The target is a pilus assembly protein from Burkholderiales.

Target sequence: MNWRMPKSLAALALCASMWAQCVHASVVITGTRVIFPGENREVTVRLLNDGTTPALVQAWIDTGNEKQSPEQIAVPFALTPSMFRLDPGKGQSLRMLYTGEPLPADRESLFWLNVLEVPPKAEGNDDANRIQLAFRTRIKVMYRPAGLPGSAATAADHLRWQIVPQQGGQGVALKAANAGPYVVNLGAIELDADGRKYTLQPGFVRPQDSATFPVEGLGAVPAHAAVEYSAIDDWGAIKPPKKNNIGDKPHD

Starting minibinder sequence: MKIDLNGSLVERGKPLPIIAVENIREKGKPFLELPVRSDNPDIEYTIFVPVDSEELLEKIFKKLQ

In silico complex, binder last:
Amino acid sequence: MNWRMPKSLAALALCASMWAQCVHASVVITGTRVIFPGENREVTVRLLNDGTTPALVQAWIDTGNEKQSPEQIAVPFALTPSMFRLDPGKGQSLRMLYTGEPLPADRESLFWLNVLEVPPKAEGNDDANRIQLAFRTRIKVMYRPAGLPGSAATAADHLRWQIVPQQGGQGVALKAANAGPYVVNLGAIELDADGRKYTLQPGFVRPQDSATFPVEGLGAVPAHAAVEYSAIDDWGAIKPPKKNNIGDKPHD
Amino acid sequence: MKIDLNGSLVERGKPLPIIAVENIREKGKPFLELPVRSDNPDIEYTIFVPVDSEELLEKIFKKLQ
Repeated sequence: MNWRMPKSLAALALCASMWAQCVHASVVITGTRVIFPGENREVTVRLLNDGTTPALVQAWIDTGNEKQSPEQIAVPFALTPSMFRLDPGKGQSLRMLYTGEPLPADRESLFWLNVLEVPPKAEGNDDANRIQLAFRTRIKVMYRPAGLPGSAATAADHLRWQIVPQQGGQGVALKAANAGPYVVNLGAIELDADGRKYTLQPGFVRPQDSATFPVEGLGAVPAHAAVEYSAIDDWGAIKPPKKNNIGDKPHD
Repeated sequence: MKIDLNGSLVERGKPLPIIAVENIREKGKPFLELPVRSDNPDIEYTIFVPVDSEELLEKIFKKLQ
């Protein structure tokens, strides 16, 4: 095969396309997020090998820095088991135990569950030409203290929105401020700026914090703006959109 | 879960970063990390593609420049 393709992006796209058509993730998490009620000592997360080959699985929790190795991460949770073989058609329950190190009692704390699946080591050199791919699935874990005011279901209704200059001096970003105690997860964000619509990347806003969402193609603060956004609920469903004019007081 | 590597590469429009992830089977070998679009925007899915040599890795990296 002649590999005289001159452009690296085209070569990477071709390789990725070929492998995507031949590759399926085997291990799935039975849910799109984990809610950890603060009154509980543990929760259970179920994995299933929905594929046709065995997998070696490693699971760990991180604080949002996905580039740290698992052994460098300190979190107030323990997973059992954290490394195991999972055969096709089998399930494994992970026990996520809160180890008791203090977390804020007045707001949710956000973590991520990672599940890395790796094919088992092949015997001998017969498999030297096979590509051995690893897959990582990463979902949010919301530690939810008991007695928080309001509800997770209405937390997104209270976001405050502004348009701010983008750091670095060019363009603008949409800023969402979350004064409430729950993580707000956003599956869709659209800005209407002076009659023109901009689709932003999805994201989230930590409790008692803010997040910025760059607006591609908008160079200056508009005269009139409105945001339309859809939250993701505790079950992973995208809620009907809500629309706010920029600068308006959130609905109680 | 369905994987759409074409969508992820095209939608991002950026060179893929080379991230030093230990090869679980052959410690010390680098991987290419390919973020993958999933059906739920709250799920992050990544494929790690092993790179057999540093020479091949450097070729890929230079072509991304």

Every structure here, and every gain, loss or tie in binding, is computed rather than measured.

## Round 1

Problem: Binder Ile3, in strand 1, grazes target Ala25, and Pro50, in strand 6, rests on target Gln132. Predict the consequence of I3L with P50F for target engagement.

Solution: Stronger engagement is predicted, and both substitutions are kept. In a different pose, Leu3 grazes target Ile131 and Phe50 adds a backbone hydrogen bond with target Gln132. Replacing proline, which lacks an amide hydrogen, may help strand pairing, though neither substitution is tested alone.

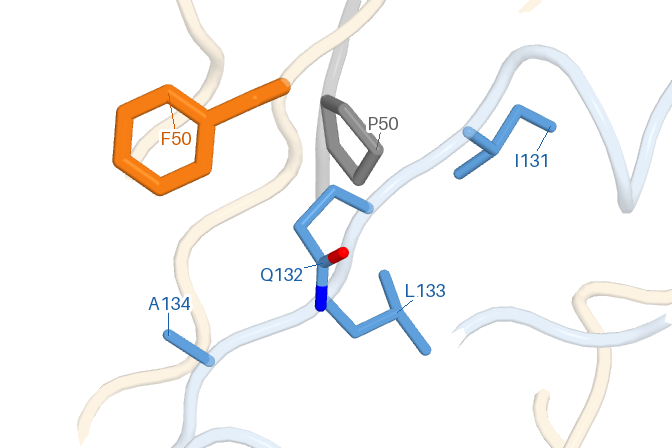
P50F, with the old side chain gray, the new one orange and target Ile131 through Ala134 blue. Only one of the repeated predictions is pictured each time, with dashes for its possible hydrogen bonds; the text counts only contacts that most of the models share.

## Round 2

Problem: Binder Leu9 and Pro15, in strands 2 and 3, have no stable target contacts. Does the L9F, P15I variant outperform the best design so far at binding?

Solution: No, they are predicted to perform alike, so neither substitution stays. The pose shifts, bringing Phe9 against target Phe135, while Ile15 finds no partner. Packing lost at target Arg130 may offset the gain.

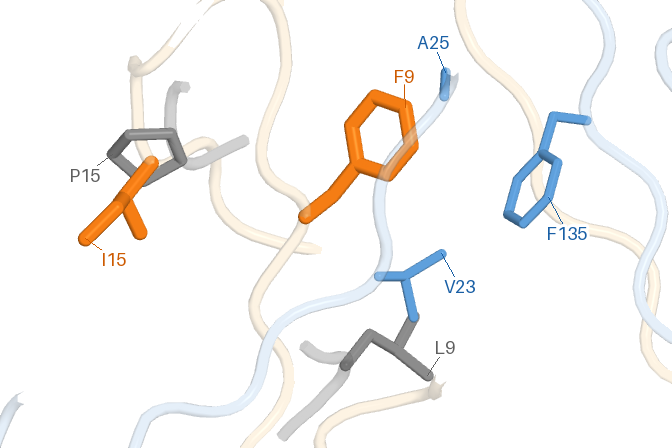
L9F and P15I with target Val23, Ala25 and Phe135, the old binder overlaid on the new pose.

## Round 3

Problem: Binder Glu11, in strand 2, makes no lasting target contact. Is binding enhanced by E11I?

Solution: Yes, predicted binding is enhanced, and E11I carries forward. Ile11 brushes target Ala25 and Val28, and the shifted binder's Ser8 and Val10 form backbone hydrogen bonds with target Val23. This nonpolar patch probably suits isoleucine better than a charged side chain.

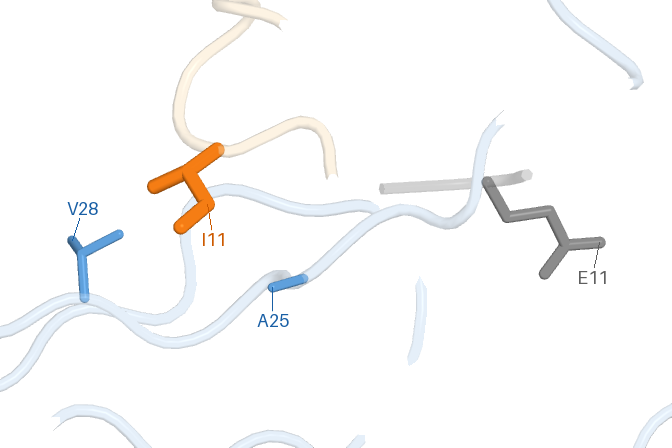
E11I with target Ala25 and Val28, the old binder overlaid on the new pose.

## Round 4

Problem: In binder strand 6, Ile47 touches target Phe135, and Phe48 touches target Leu116, Ala134 and Arg136. Should I expect I47A with F48Y to leave binding intact, or change it?

Solution: Expect a change for the better, and both are kept. Ala47 only skims target Ala134 and Phe135, while Tyr48 retains target Leu116 and Ala134 but leaves Arg136. As the pose shifts, binder Met1 and Ile11 reach target Phe135, and binder Arg12 hydrogen-bonds to target Ser26. The small alanine may make room for this packing, but its effect cannot be separated from tyrosine's.

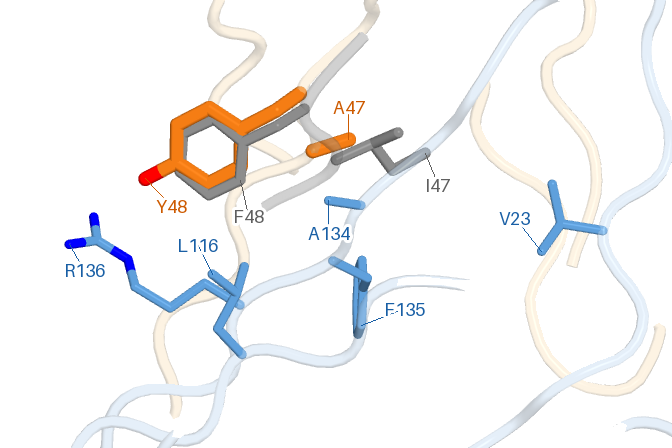
I47A and F48Y with target Leu116, Ala134, Phe135 and Arg136.

## Round 5

Problem: Binder Leu3 touches target Leu133 and pairs its backbone with target Gln21. Binder Ile43, in a loop, touches target Thr32 and Ile139. Predict the consequence of L3I with I43V for engagement.

Solution: Weaker engagement is predicted, so both are dropped. Each keeps its packing partners, but the bond to target Gln21 disappears. Isoleucine branches closer to the backbone than leucine and may disturb that pairing, although the shorter Val43 could contribute.

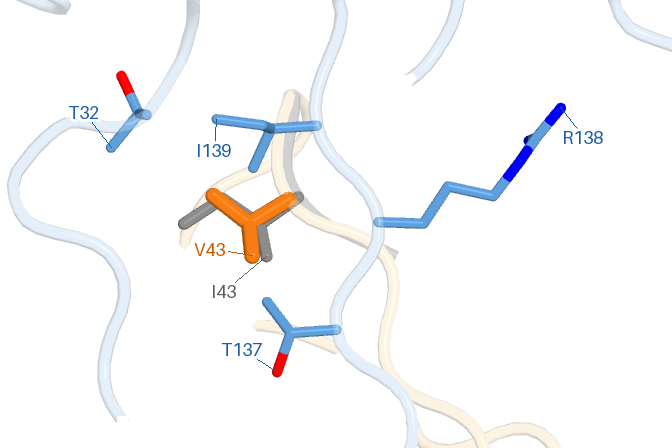
I43V with target Thr32, Thr137, Arg138 and Ile139.

## Round 6

Problem: Binder Lys2, in strand 1, brushes target Gln21, Cys22 and Val23, and binder Leu9 now lies against target Phe135. Does the K2M, L9A variant outperform the best design so far?

Solution: No, it is predicted to underperform and is set aside. Met2 brushes only target Val23, and Ala9 has no lasting contact. Alanine is probably too short to reach target Phe135, though losing the lysine may also matter.

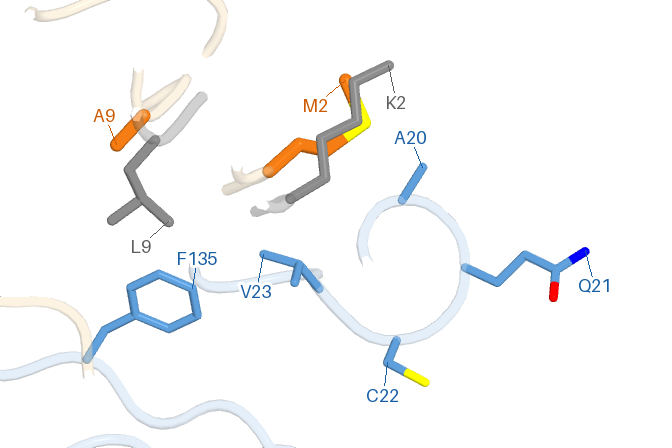
K2M and L9A with target Gln21, Cys22, Val23 and Phe135.

## Round 7

Problem: Binder loop residues Asn40 and Ile43 both touch target Thr32, and Ile43 also meets target Ile139. Is binding enhanced by N40D with I43V?

Solution: No, predicted binding is essentially unaltered, and neither is kept. Both positions hold their packing, and Asp40 adds a salt bridge to target Arg33. That bridge may be worth little, or it may balance a cost from the smaller valine.

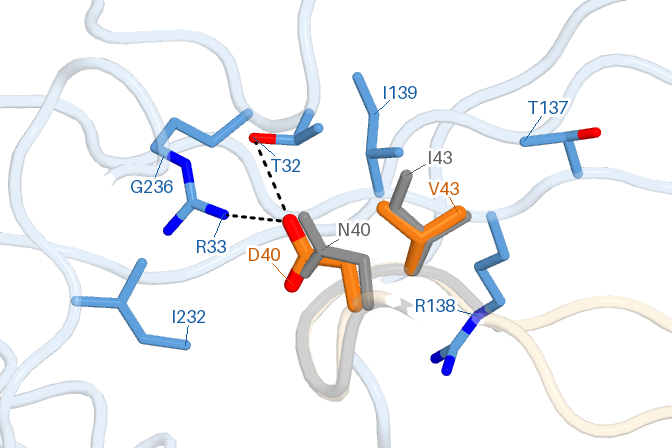
N40D and I43V with target Thr32, Arg33 and Ile139.

## Round 8

Problem: Binder Phe50 shares a backbone hydrogen bond with target Gln132. Should I expect F50I to leave binding intact, or change it?

Solution: Expect a change for the worse, so Phe50 stays. Ile50 preserves the backbone bond. Binder Glu44 loses its packing against target Arg138, but that also happens without penalty in round 7, so the contacts do not explain this result.

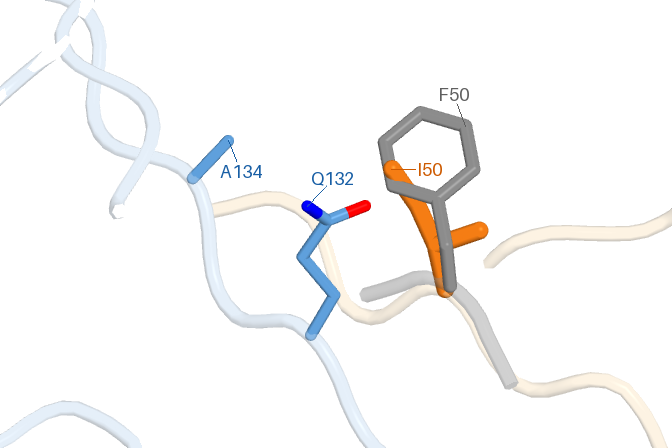
F50I with target Gln132 and Ala134.

## Round 9

Problem: The binder's terminal Met1 touches target Phe135 and pairs its backbone with target Val23. Binder Glu44, in strand 6, forms a salt bridge with target Arg138 but sits near the like-charged target Glu66. Predict the consequence of M1R with E44K for engagement.

Solution: Engagement is predicted to weaken, and both are discarded. The pose shifts and Arg1 holds no contact. Lys44 keeps a backbone bond with target Arg138 but now bridges to target Glu66. The new charge pair apparently cannot repay the loss of the old one and of methionine's contacts.

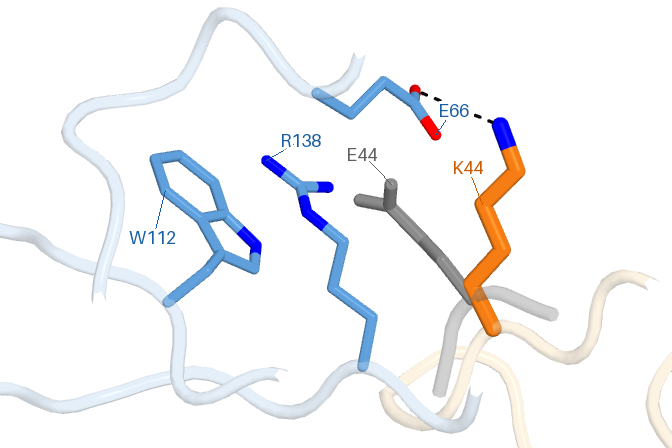
E44K with target Glu66, Trp112 and Arg138.

## Round 10

Problem: Binder Lys27, in a loop, has no stable target contact, while binder Tyr48 lies against target Leu116 and Ala134. Does the K27L, Y48R variant outperform the best design so far?

Solution: No, it underperforms in the predictions and is dropped. Leu27 gains no contact. Arg48 keeps a backbone bond with target Ala134 but loses the ring's packing and sits near target Arg136. Lost packing and repulsion between positive charges are the likely costs.

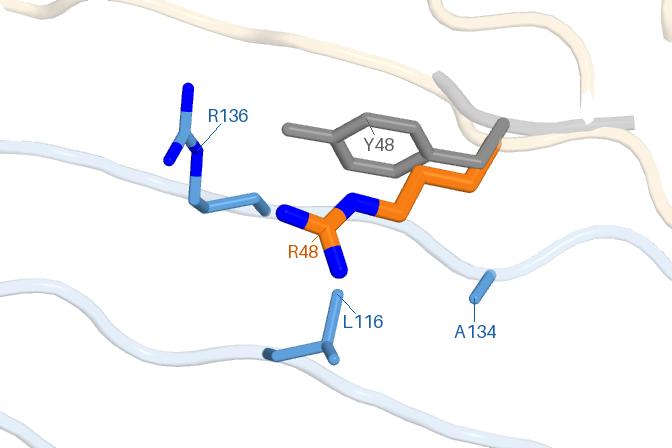
Y48R with target Leu116, Ala134 and Arg136.

## Round 11

Problem: Binder Lys2 skims target Gln21 through Val23, and binder Leu9 touches target Phe135. Is binding enhanced by K2S with L9E?

Solution: No, predicted binding is greatly diminished, and neither is kept. Both positions lose contact, the pose shifts, and binder Met1 and Ile11 also leave target Phe135. A charge probably disrupts this hydrophobic cluster, though Ser2 may share the blame.

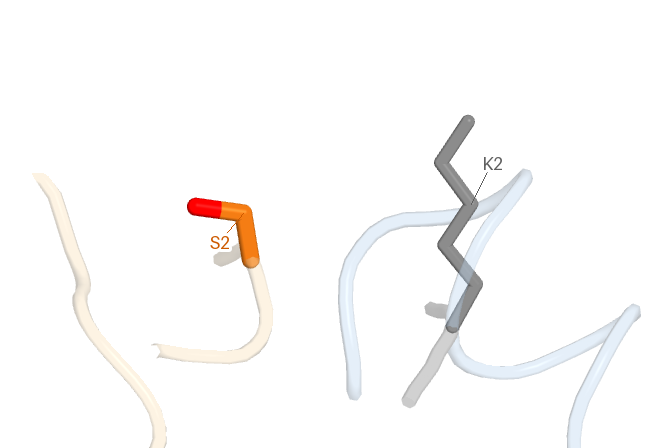
K2S, with the old binder overlaid on the new pose and no target residue close enough to draw.

## Round 12

Problem: Binder Ile43 touches target Thr32 and Ile139, and binder Tyr45, in strand 6, touches target Phe135 and Thr137. Should I expect I43D with Y45W to leave binding intact, or change it?

Solution: Expect it to worsen, so neither carries forward. Trp45 keeps both partners, but Asp43 loses target Ile139. A carboxylate likely suits that nonpolar neighbor poorly, although a cost from the bulkier tryptophan cannot be excluded.

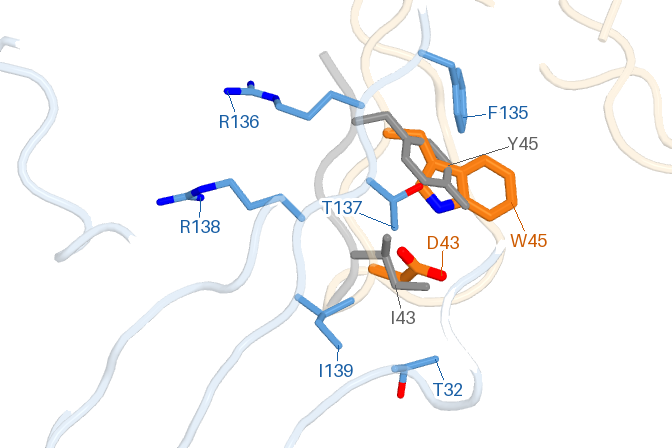
I43D and Y45W with target Thr32, Phe135, Thr137 and Ile139.

## Round 13

Problem: Binder Arg12, in a loop, hydrogen-bonds to target Ser26, and binder Phe50 pairs with the backbone of target Gln132. Predict the consequence of R12I with F50L for engagement.

Solution: Much weaker engagement is predicted, and both are rejected. Leu50 keeps the backbone bond and packs against target Gln132, but Ile12 has no partner. In the shifted pose, binder Met1, Leu9 and Ile11 all leave target Phe135. Arginine's hydrogen bond may help position that cluster, and round 8 suggests that removing Phe50 has its own cost.

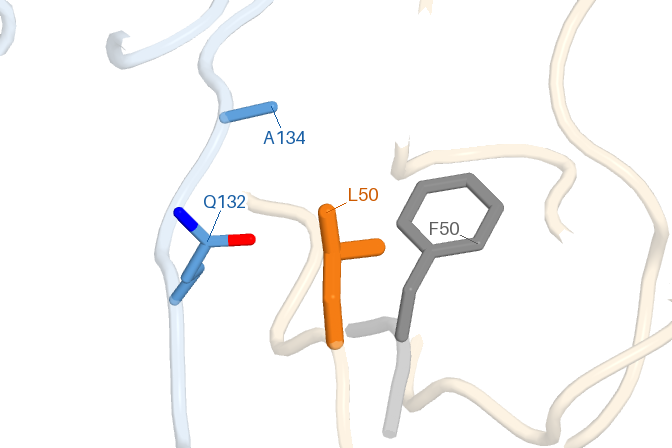
F50L with target Gln132 and Ala134.

## Round 14

Problem: Binder Pro35, in strand 5, has no lasting target contact, and binder Val51, in a loop, touches target Ile131. Does the P35D, V51S variant outperform the best design so far?

Solution: Yes, it is predicted to outperform, and both are kept. Ser51 hydrogen-bonds to the backbone of target Arg130, while binder Leu3 and Val49 take up packing against target Ile131. The small polar serine may secure the end of strand 6. Asp35 makes no stable contact, but could help indirectly.

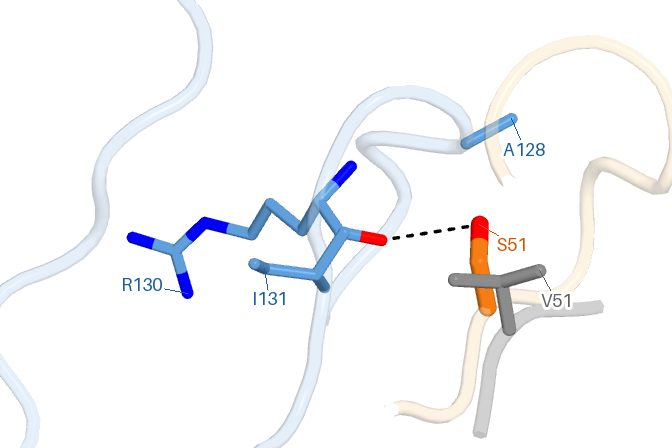
V51S with target Ala128, Arg130 and Ile131.

## Round 15

Problem: Binder Lys2 now grazes only target Gln21, and binder Leu9 still rests on target Phe135. Is binding enhanced by K2S with L9K?

Solution: No, computed binding falls sharply, and the pair is dropped. Neither new residue holds a contact, and the shifted binder's Met1 leaves target Leu133 and Phe135. Together with round 11, this suggests that position 9 tolerates neither charge, although both rounds also include K2S.

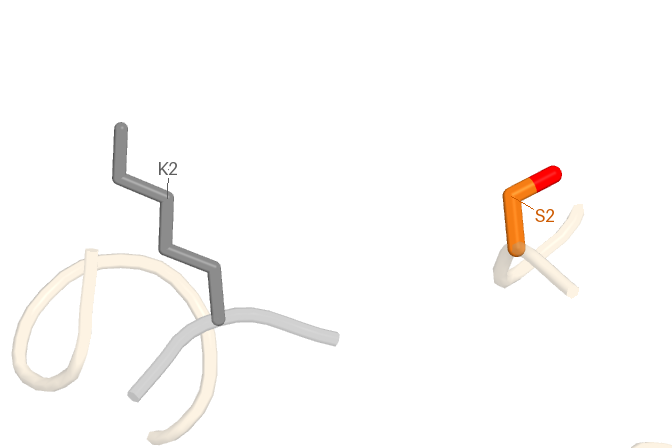
K2S, with the old binder overlaid on the new pose and no target residue near enough to show.

## Round 16

Problem: In the binder's loops, Leu5 touches target Trp19, and Pro41 nestles against target Gly187, Pro202 and Ile232. Should I expect L5M with P41T to leave binding intact, or change it?

Solution: Expect a change for the worse, so neither stays. Met5 loses target Trp19, and Thr41 retains only target Pro202. Leucine's branched shape and proline's rigid ring may each fit better, and either loss could explain the decline.

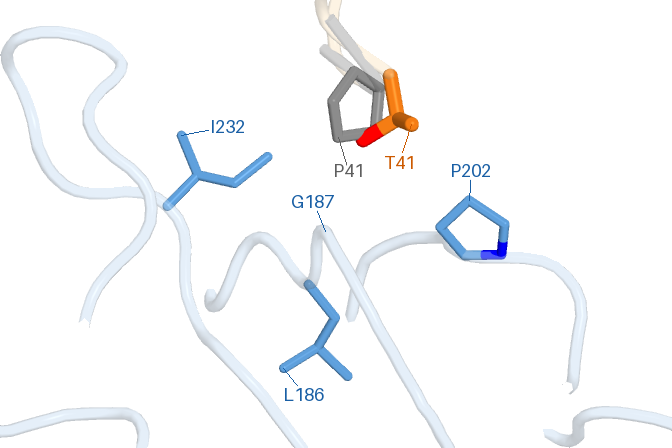
P41T with target Gly187, Pro202 and Ile232.

## Round 17

Problem: Binder Met1 touches target Leu133 and Phe135 and pairs its backbone with target Val23, while binder Leu5 touches target Trp19. Predict the consequence of M1V with L5K for engagement.

Solution: Weaker engagement is predicted, and neither is adopted. Val1 keeps both packing partners and moves its backbone bond to target Ala25, while Lys5 has no stable contact. Losing target Trp19 may be costly, as in round 16, but neither round isolates position 5.

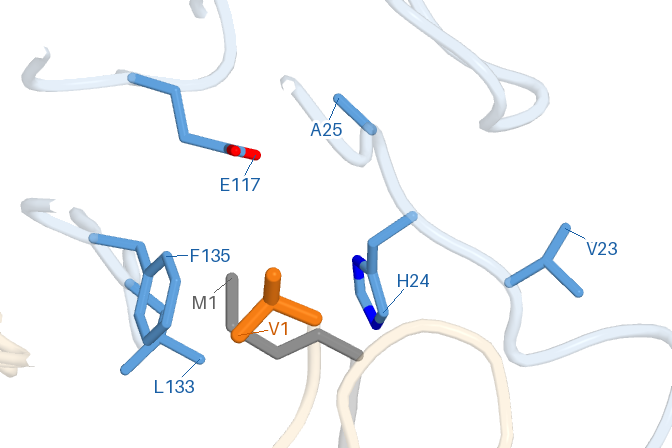
M1V with target Val23, Ala25, Leu133 and Phe135.

## What the predictions favor

The best design overall comes from round 14. It carries I3L, E11I, P35D, I47A, F48Y, P50F and V51S, and is predicted to bind far better than the start.

Final sequence: MKLDLNGSLVIRGKPLPIIAVENIREKGKPFLELDVRSDNPDIEYTAYVFSDSEELLEKIFKKLQ

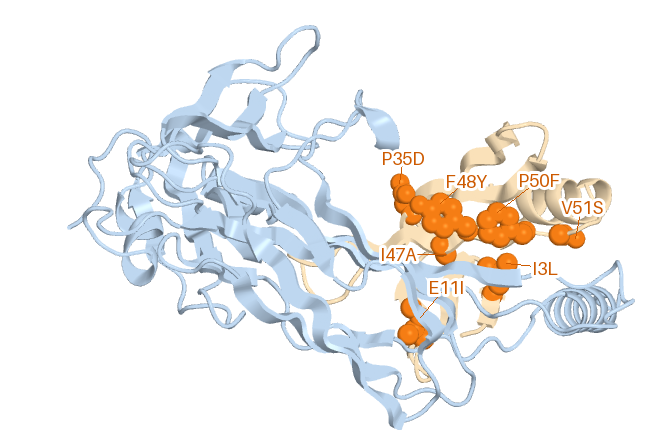
The final complex, with the target pale blue, the binder pale orange and side chains that differ from the start as orange spheres.

The predictions favor a binder strand whose Glu44, Thr46, Tyr48 and Phe50 pair with the backbone of target Arg138, Arg136, Ala134 and Gln132, respectively. The preferred designs have an acid at position 44, aromatic rings at 48 and 50, a small residue at 47 and a small hydrogen-bonding one at 51.

They also favor nonpolar cover for the target's hydrophobic residues. Binder Met1, Leu9, Ile11 and Tyr45 surround target Phe135, binder Leu3 and Val49 meet target Ile131, and binder Leu5 meets target Trp19. In the loop before strand 6, binder Pro41 and Ile43 supply further packing. Polar support comes from binder Asp42, which forms salt bridges with target Arg33 and Lys140, and from binder Arg12, which bonds to target Ser26.

The predictions disfavor charged side chains at binder positions 1, 5, 9, 43 and 48, charge reversal at 44, a shortened side chain at 9, and replacement of Arg12, Pro41 or Phe50. Apart from F50I, these warnings rest on paired substitutions, so each position's share remains an inference.